Scientist: Our target is a BON domain-containing protein from Betaproteobacteria. The two sequences are these.

Target: MAHQHGPGCQNRVSLKGSVTSVGIKVDDSIVTTRVKTALLSDADVKSLDIAVVTRNGEVQLSGFVDSQVQIDRANRLVEGVDGVSKVINELSIKK

Starting binder: GPEPEIFPPPPDPDEVYDIGPYALLKRDGKWYFYDRDTNVLIEITPSEEFIRNARELAKKYRLA

Modelled complex:
């Protein structure tokens, strides 16, 4: 079991992320949707301010956030999503 | 390849929280996330915090 300990709402933690199917292509639309749910699960990351585009498993994040901490959190959240092969973080800090 | 393979969509959800580009749906004790941009529906197991965040966002988008 991945090290995501959450007995209250468990098992949907996108953590098992070690084995996704070998050789099976995951639709970019599904990956995009998964990324959006991951970002929404963290209230400190203003998910509606982040645009998500996925192409061939590479996820590009863009938009404006409040701090570098939020950029780092968004990047970590997306890296843990099944089907994501690379994260291209283009988030900017708004003033 | 457009494959909204995450189906079946719940045919008649018990609860719907419309968040503008997204919807959070509940049916028979299960939760689903619908992304209107990708037209993909996936089953999720949200925490209470996720649901609370989604409900707050839905209030901002669902004025009617």
């Amino acid at each position: 079991m991945a090290h995501q300990h959450g007995p209250g709402c468990q098992n949907r933690v996108s953590l098992k992320g070690s084995v996704t199917s070998v050789g099976i292509k995951v639709d970019d639309s599904i990956v995009t949707t998964r990324v959006k749910t991951a970002l929404l699960s963290d209230a400190d990351v203003k998910s509606l301010d982040i645009a998500v585009v996925t192409r061939n498993g590479e996820v590009q994040l863009s938009g404006f956030v409040d701090s570098q901490v939020q950029i780092d959190r968004a990047n970590r959240l997306v890296e843990g999503v099944d089907g994501v092969s690379k994260v291209i973080n283009e988030l900017s800090i708004k003033k | 390849g457009p494959e909204p393979e995450i189906f079946p969509p719940p045919p008649d959800p018990d609860e719907v929280y419309d968040i503008g580009p997204y919807a959070l749906l509940k049916r028979d004790g299960k939760w689903y996330f619908y992304d209107r941009d990708t037209n993909v529906l996936i089953e999720i197991t949200p925490s209470e915090e996720f649901i609370r965040n989604a409900r707050e966002l839905a209030k901002k988008y669902r004025l009617a």

Colleague: Everything we say here about structure or binding comes from a model's prediction; none of it has been measured in an experiment.

Scientist: First mutant: E3P + D35E + E49D. In the binder's first loop, E3 sits near the target's D27, like charge facing like. D35, in strand 3, hydrogen-bonds to the target's T33, packs against T33 and K36, and forms a salt bridge with K36. E49, in the helix, only grazes A43. Does this variant show enhanced affinity over the starting design?

Colleague: No, the predicted affinity is greatly diminished, so the start remains the running best. E35 keeps the salt bridge to K36 but loses the hydrogen bond and the packing on T33. P3 touches nothing steadily, and D49 only brushes S41. A likely factor is that glutamate, though it has the same charge, is longer than aspartate and doesn't fit the same spot, but the three mutations came together.

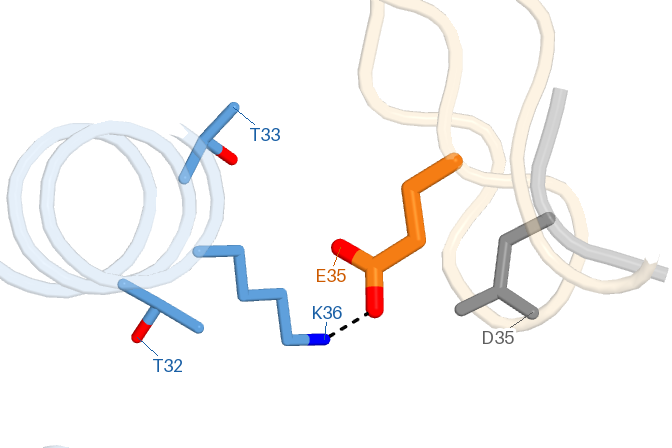
D35E beside the target's T32, T33 and K36, with the old side chain in gray, the new one in orange and the target's residues in blue. Throughout, dashed lines are the polar contacts of just the one model drawn; the description keeps to bonds found in a majority of the models.

Scientist: Next, E5K + F33M + E49Q on the starting design. E5, in the first loop, packs on the target's I30. F33, in strand 3, packs on T33, T37 and L40. E49 has only that faint touch on A43. Could you advise me whether this weakens or strengthens the binder's grip on the target?

Colleague: It weakens it, by the prediction, and the running best stays. M33 keeps T37 but loses T33 and L40, while K5 and Q49 have no steady contact. The loss may come partly from swapping a broad aromatic ring for a thinner, flexible chain, though the other two mutations could contribute.

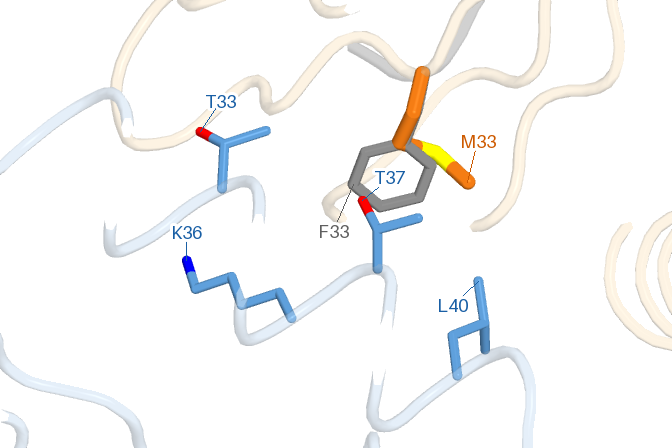
F33M, with the target's T33, K36, T37 and L40.

Scientist: I42V + F50L + L57K, then. I42, in strand 4, packs on the target's T33 and R34. F50, in the helix, packs on T37, L40 and S41. L57, further along the helix, packs on L48. Any binding benefit?

Colleague: None; the model scores it as a liability, and the start is still the running best. Each new side chain reaches less or no more: V42 holds only T33, L50 only L40, and K57 still lies against L48. The first two are smaller than what they replace, which probably costs contact. The model can't say how much each mutation matters.

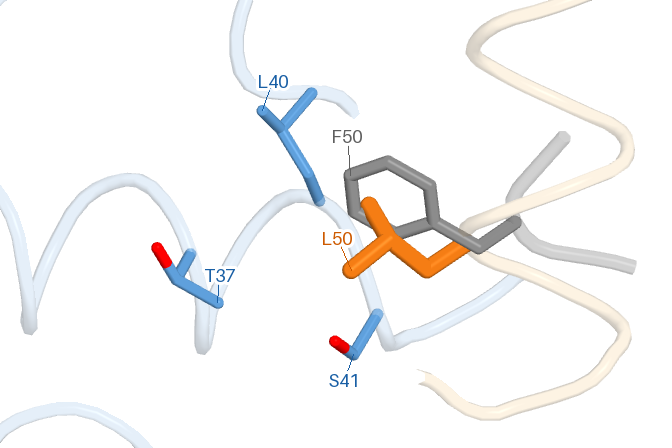
F50L, with the target's T37, L40 and S41.

Scientist: Now E3N + D35S + I42E. E3 is the glutamate near the target's D27, D35 bonds with T33 and K36, and I42 packs on T33 and R34. How does this alter the interaction between binder and target?

Colleague: The predicted interaction is severely diminished, and the mutant is dropped. The model finds no placement it trusts, so there are no new contacts to interpret. A reasonable inference is that the interface suffers when D35 loses its charge and position 42 loses its greasy side chain, but the two changes can't be separated here.

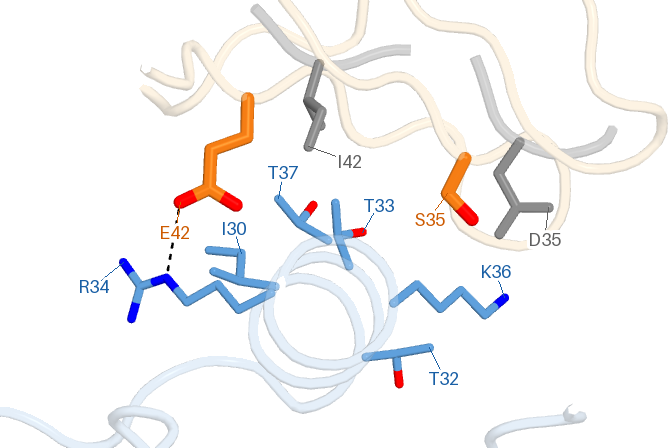
D35S + I42E, with the target's I30, T32, T33, R34, K36 and T37.

Scientist: F7Y + P11E + I42L. F7 and P11, both in the first loop, have no steady contact with the target. I42 packs on T33 and R34. What's the likely effect?

Colleague: Likely a gain in predicted binding. This becomes the running best, and all three mutations are carried forward. Y7 and E11 still touch nothing steadily, and L42 packs on the same T33 and R34 as isoleucine did. The pose shifts a little, but the contacts don't explain the gain. They show only that leucine is accepted at 42.

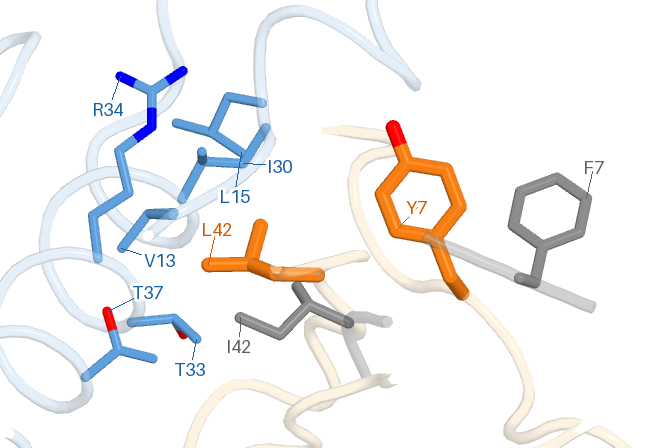
F7Y + I42L, with the target's V13, L15, I30, T33, R34 and T37.

Scientist: On that new background, P2D + L42V. P2, near the start of the chain, touches nothing steadily, and L42 packs on the target's T33 and R34. Any binding penalty?

Colleague: Yes, a predicted penalty, so L42 and P2 stay. V42 keeps T33 but loses R34, just as valine did when it replaced isoleucine. D2 comes only within grazing distance of R34, and P4 picks up packing on I30. Valine is the shorter side chain, which probably explains the lost contact, though P2D may also have a part in the result.

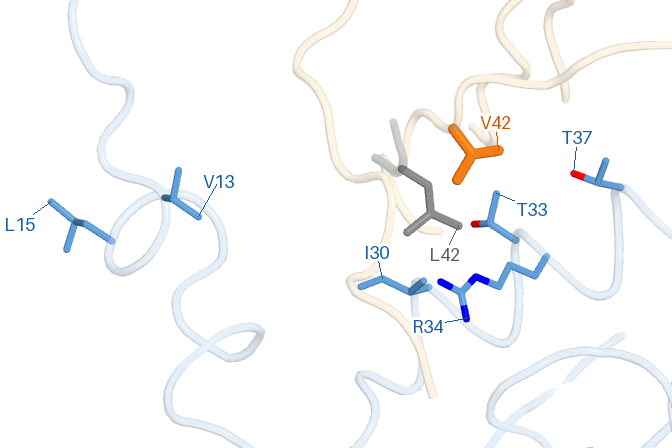
L42V, with the target's V13, L15, I30, T33, R34 and T37.

Scientist: E5Y + E49A + N53R. In the running best, E5 packs on the target's I30 but sits near D27, another acid. E49 hydrogen-bonds to the backbone of A43, yet lies close to D42, also an acid. N53, in the helix, hydrogen-bonds to the backbone of L40 and packs on A43. Does this one show enhanced affinity over the running best?

Colleague: No, diminished by the prediction, and the running best is unchanged. R53 keeps the bond to L40's backbone and packs on both L40 and A43, so it looks fine on paper. Y5 and A49 have no steady contact. The loss of E49's bond is one possible cause, but nothing here isolates it.

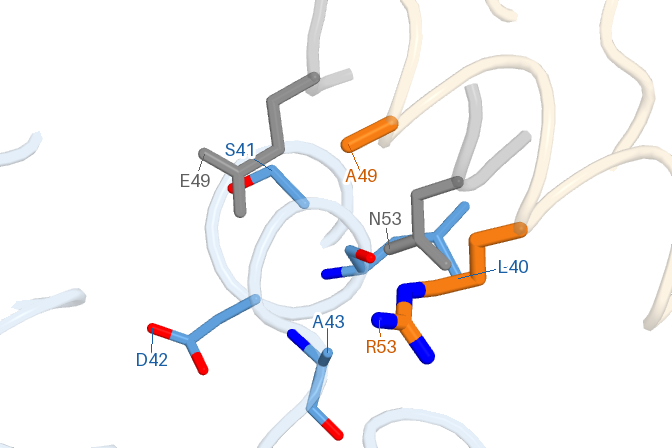
E49A + N53R, with the target's L40, S41, D42 and A43.

Scientist: E3K + N53I. E3 has no steady contact in the running best, while N53 has its bond to L40's backbone and its packing on the target's A43. Does this weaken or strengthen the grip?

Colleague: It weakens the predicted grip badly, and both mutations are dropped. I53 merely skims L40, D42 and A43, and K3 touches nothing steadily. Isoleucine has no polar group in its side chain, so it can't replace asparagine's hydrogen bond; that is the likeliest reason. E49 also loses its bond to A43's backbone as the pose moves.

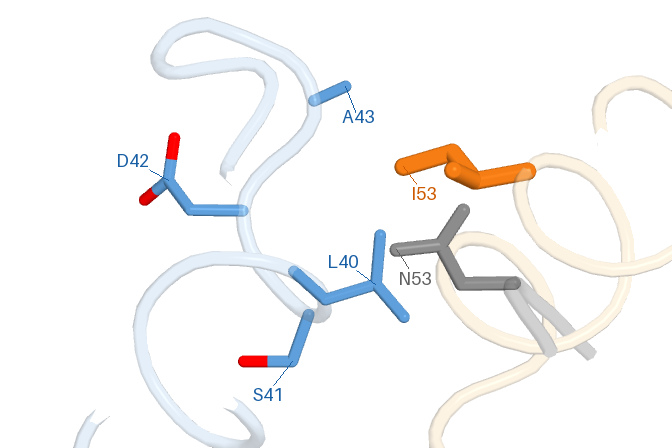
N53I, with the target's L40, S41, D42 and A43.

Scientist: Y22Q + F50M. Y22, in strand 2, packs on the target's K36 and L48. F50 packs on T37, L40 and S41. Any binding benefit?

Colleague: Yes, a predicted benefit; this is the new running best, with both mutations kept. Q22 holds K36 but gives up L48, and M50 packs on the same three residues as phenylalanine. Elsewhere, I19 now packs on L40, I44 on T37 and E49 on A43. The gain may come from that extra packing after the pose shifts, but which mutation brings it about is unclear.

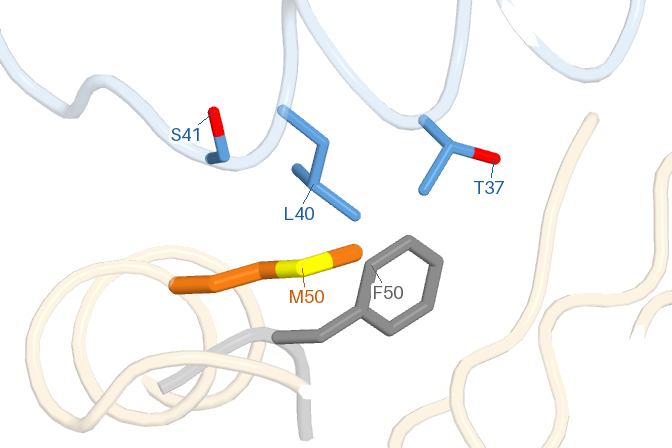
F50M, with the target's T37, L40 and S41.

Scientist: E5Y + N53R on this background. E5 now has no steady contact. N53 still hydrogen-bonds to L40's backbone and packs on the target's A43. How does the pair alter the interaction?

Colleague: The predicted interaction is diminished, so E5 and N53 stay. R53 bonds to the backbones of both L40 and V45 and still packs on A43, so the loss isn't for want of contacts at that position. Y5 touches nothing steadily, and M50 loses its packing on T37. Perhaps the larger, charged arginine disturbs its surroundings, but that is only an inference.

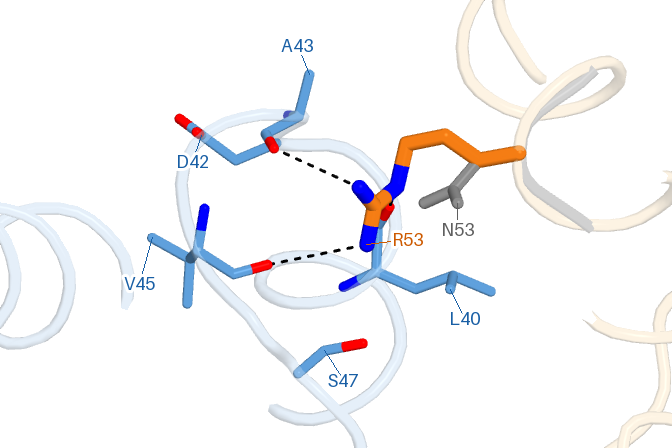
N53R, the old binder laid onto the new pose, with the target's L40, D42, A43, V45 and S47.

Scientist: E5Y + K59R + K60L. E5 has no steady contact, and neither do K59 and K60, near the end of the helix. What's the likely effect?

Colleague: Likely a gain in binding, the model says. It becomes the running best, and all three mutations are carried forward. Y5 now packs on the target's N11, while R59 and L60 still touch nothing steadily. The new aromatic contact may help, but the same tyrosine came with a loss beside N53R, so it can't be given sole credit.

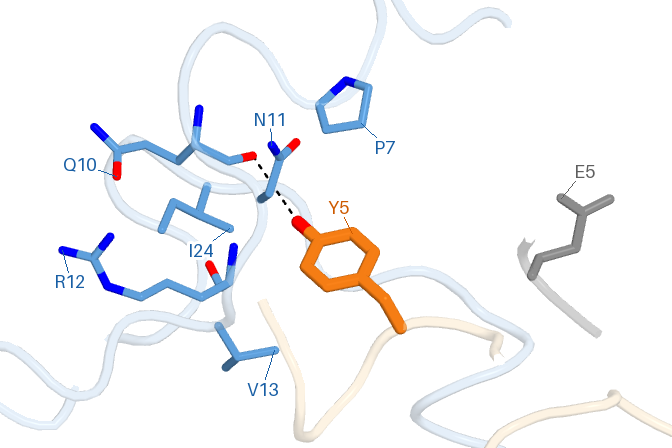
E5Y, the old binder laid onto the new pose, with the target's P7, Q10, N11, R12, V13 and I24.

Scientist: L42E + S47G. L42 packs on the target's T33 and R34, and S47, in the loop before the helix, just grazes S41. Any binding penalty?

Colleague: Yes, a heavy one in the prediction, and the running best stands. E42 does form a salt bridge with R34, as its charge would suggest, but it no longer packs on T33. G47 touches nothing steadily. The likely lesson is that a charge pair doesn't make up for lost greasy packing here, with the caution that S47G came along too.

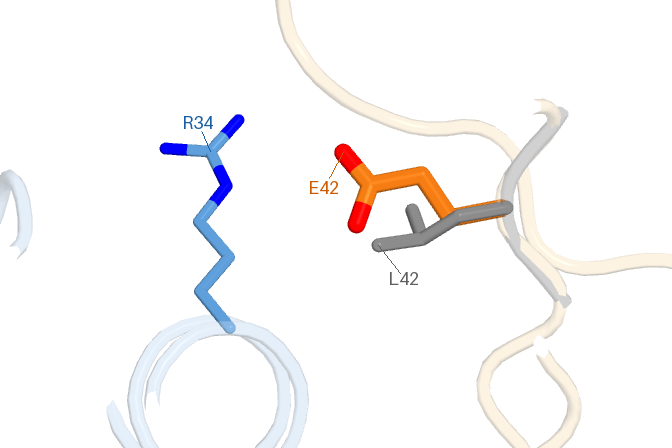
L42E, the old binder laid onto the new pose, with the target's R34.

Scientist: F33Y + D35A + M50I. F33 now packs on the target's T33, K36, T37 and L40. D35 has its hydrogen bond to T33 and its salt bridge to K36, and M50 packs on T37, L40 and S41. Is the predicted affinity enhanced over the running best?

Colleague: No, it's far lower, and all three mutations are dropped. The model has no placement it trusts, so the new side chains' contacts can't be read. Alanine can't form the salt bridge that aspartate makes, which is a probable contributor. Whether tyrosine at 33 or isoleucine at 50 would be tolerated alone remains open.

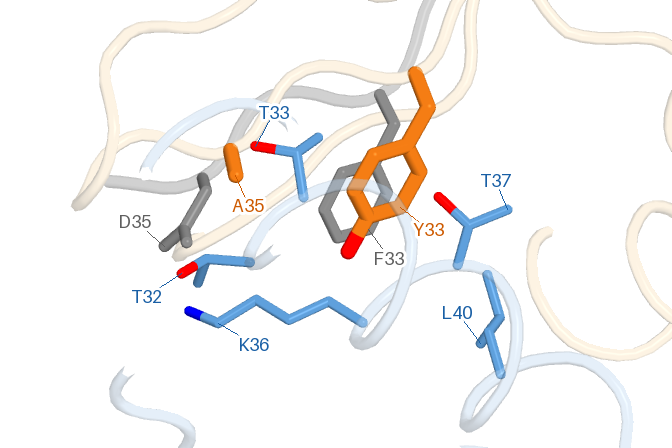
F33Y + D35A, with the target's T32, T33, K36, T37 and L40.

Scientist: I44A + E49D + L57I. I44, in the loop after strand 4, packs on the target's T37. E49 bonds to A43's backbone and packs on A43, despite D42 nearby. L57 packs on L48. Does this weaken or strengthen the grip?

Colleague: It weakens the modelled grip severely, and the running best doesn't change. Again there is no pose to trust. Alanine is much smaller than isoleucine and would be expected to lose packing on T37, but the result can't be pinned on any one of the three.

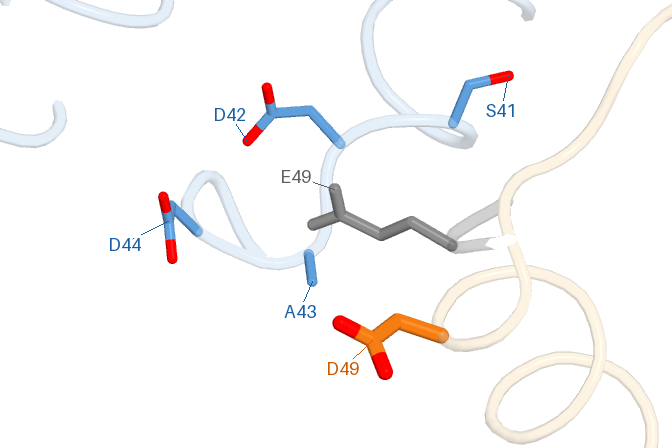
E49D, with the target's S41, D42, A43 and D44.

Scientist: D37M + E49D + M50F. D37, in the loop after strand 3, forms a salt bridge with the target's K36. E49 has its bond to A43's backbone, and M50 its packing on T37, L40 and S41. Any binding benefit?

Colleague: None; the model calls it a serious liability, and the mutant is discarded. F50 covers the same three residues as methionine, but M37 only skims K36, and D49 has no steady contact. Methionine is uncharged, so the salt bridge is gone, which likely hurts. E49D may hurt as well.

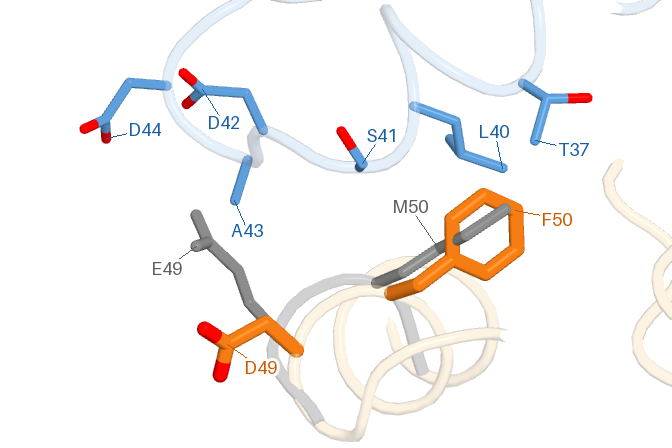
E49D + M50F, with the target's T37, L40, S41, D42, A43 and D44.

Scientist: P8G + E49A + M50F. P8, in the first loop, has no steady contact, and E49 and M50 are as before. How does this alter the interaction with the target?

Colleague: It leaves the predicted interaction essentially unaltered, so the running best is kept. F50 packs on T37, L40 and S41 as methionine does. A49 and G8 touch nothing steadily, and Q22 loses K36, but E3 gains a salt bridge with R34. That new charge pair may offset some of what is lost.

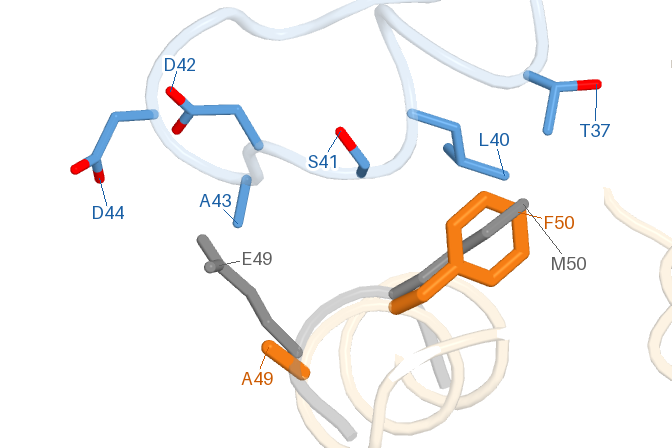
E49A + M50F, with the target's T37, L40, S41, D42, A43 and D44.

Scientist: P4D + M50F. P4, in the first loop, has no steady contact, and M50 packs on the same three target residues. What's the likely effect?

Colleague: Likely no real change in binding, and neither mutation is carried forward. F50 again matches methionine's contacts, D4 barely reaches R34, and Q22 loses K36. Phenylalanine and methionine are both large and greasy, which probably makes them near equals here.

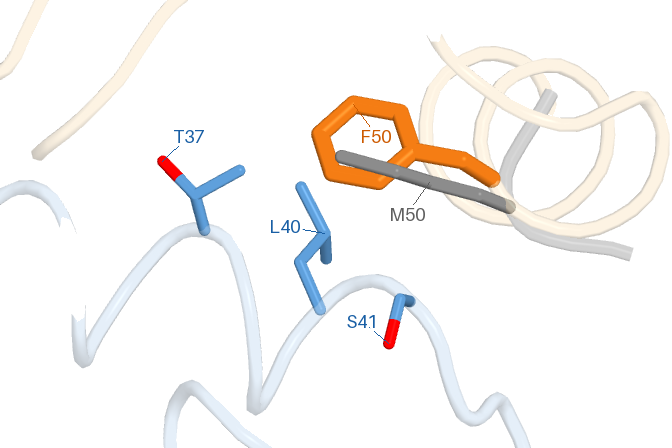
M50F, with the target's T37, L40 and S41.

Scientist: So which design is the overall best?

Colleague: The one from E5Y + K59R + K60L, which also carries F7Y, P11E, I42L, Y22Q and F50M. It is predicted to bind far better than the start, and the model is confident of its interface.

Final binder: GPEPYIYPPPEDPDEVYDIGPQALLKRDGKWYFYDRDTNVLLEITPSEEMIRNARELARLYRLA

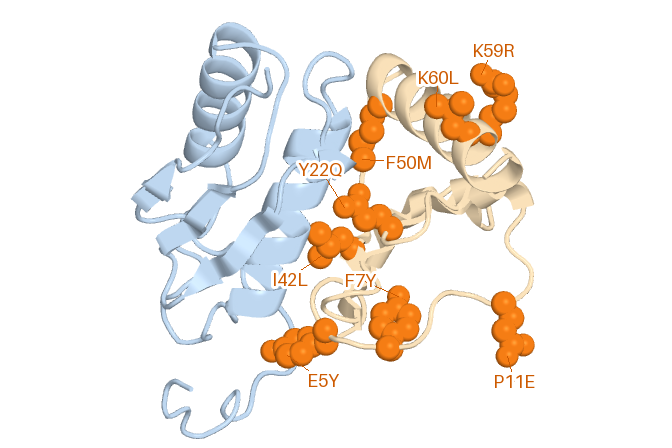
The whole final complex, target in pale blue and binder in pale orange, with the side chains that differ from the start as orange spheres.

Scientist: What does this target want from a binder, then?

Colleague: The predictions favor a greasy core flanked by a few well-placed polar groups. At 42, they favor leucine: valine reaches less and glutamate goes with heavy losses, even when it pairs with R34. At 50, a large greasy side chain suits T37, L40 and S41, and methionine and phenylalanine look interchangeable. F33 is best left alone, since both replacements came with losses, though never by themselves.

Scientist: And the polar positions?

Colleague: Keep D35, which serves T33 and K36. Glutamate, serine and alanine there all came with large predicted losses, always in company. D37 also pairs with K36, and its one replacement, an uncharged one, fared badly alongside other mutations. Keep N53 for L40's backbone: isoleucine looks much worse, and arginine came with a loss both times despite good contacts.

Scientist: What about E49 and the edges?

Colleague: E49 is less certain. Aspartate was present in three badly losing mutants, but alanine appeared once in a loss and once with no change, so its contacts may be dispensable. I44 and L57 add greasy packing on T37 and L48, and are sensible to keep, though untested alone. At position 5, tyrosine can reach N11, with a benefit that depends on its company. Above all, the predictions advise against putting charge at 42, removing it at 35, or trimming the greasy side chains that face the target's helices.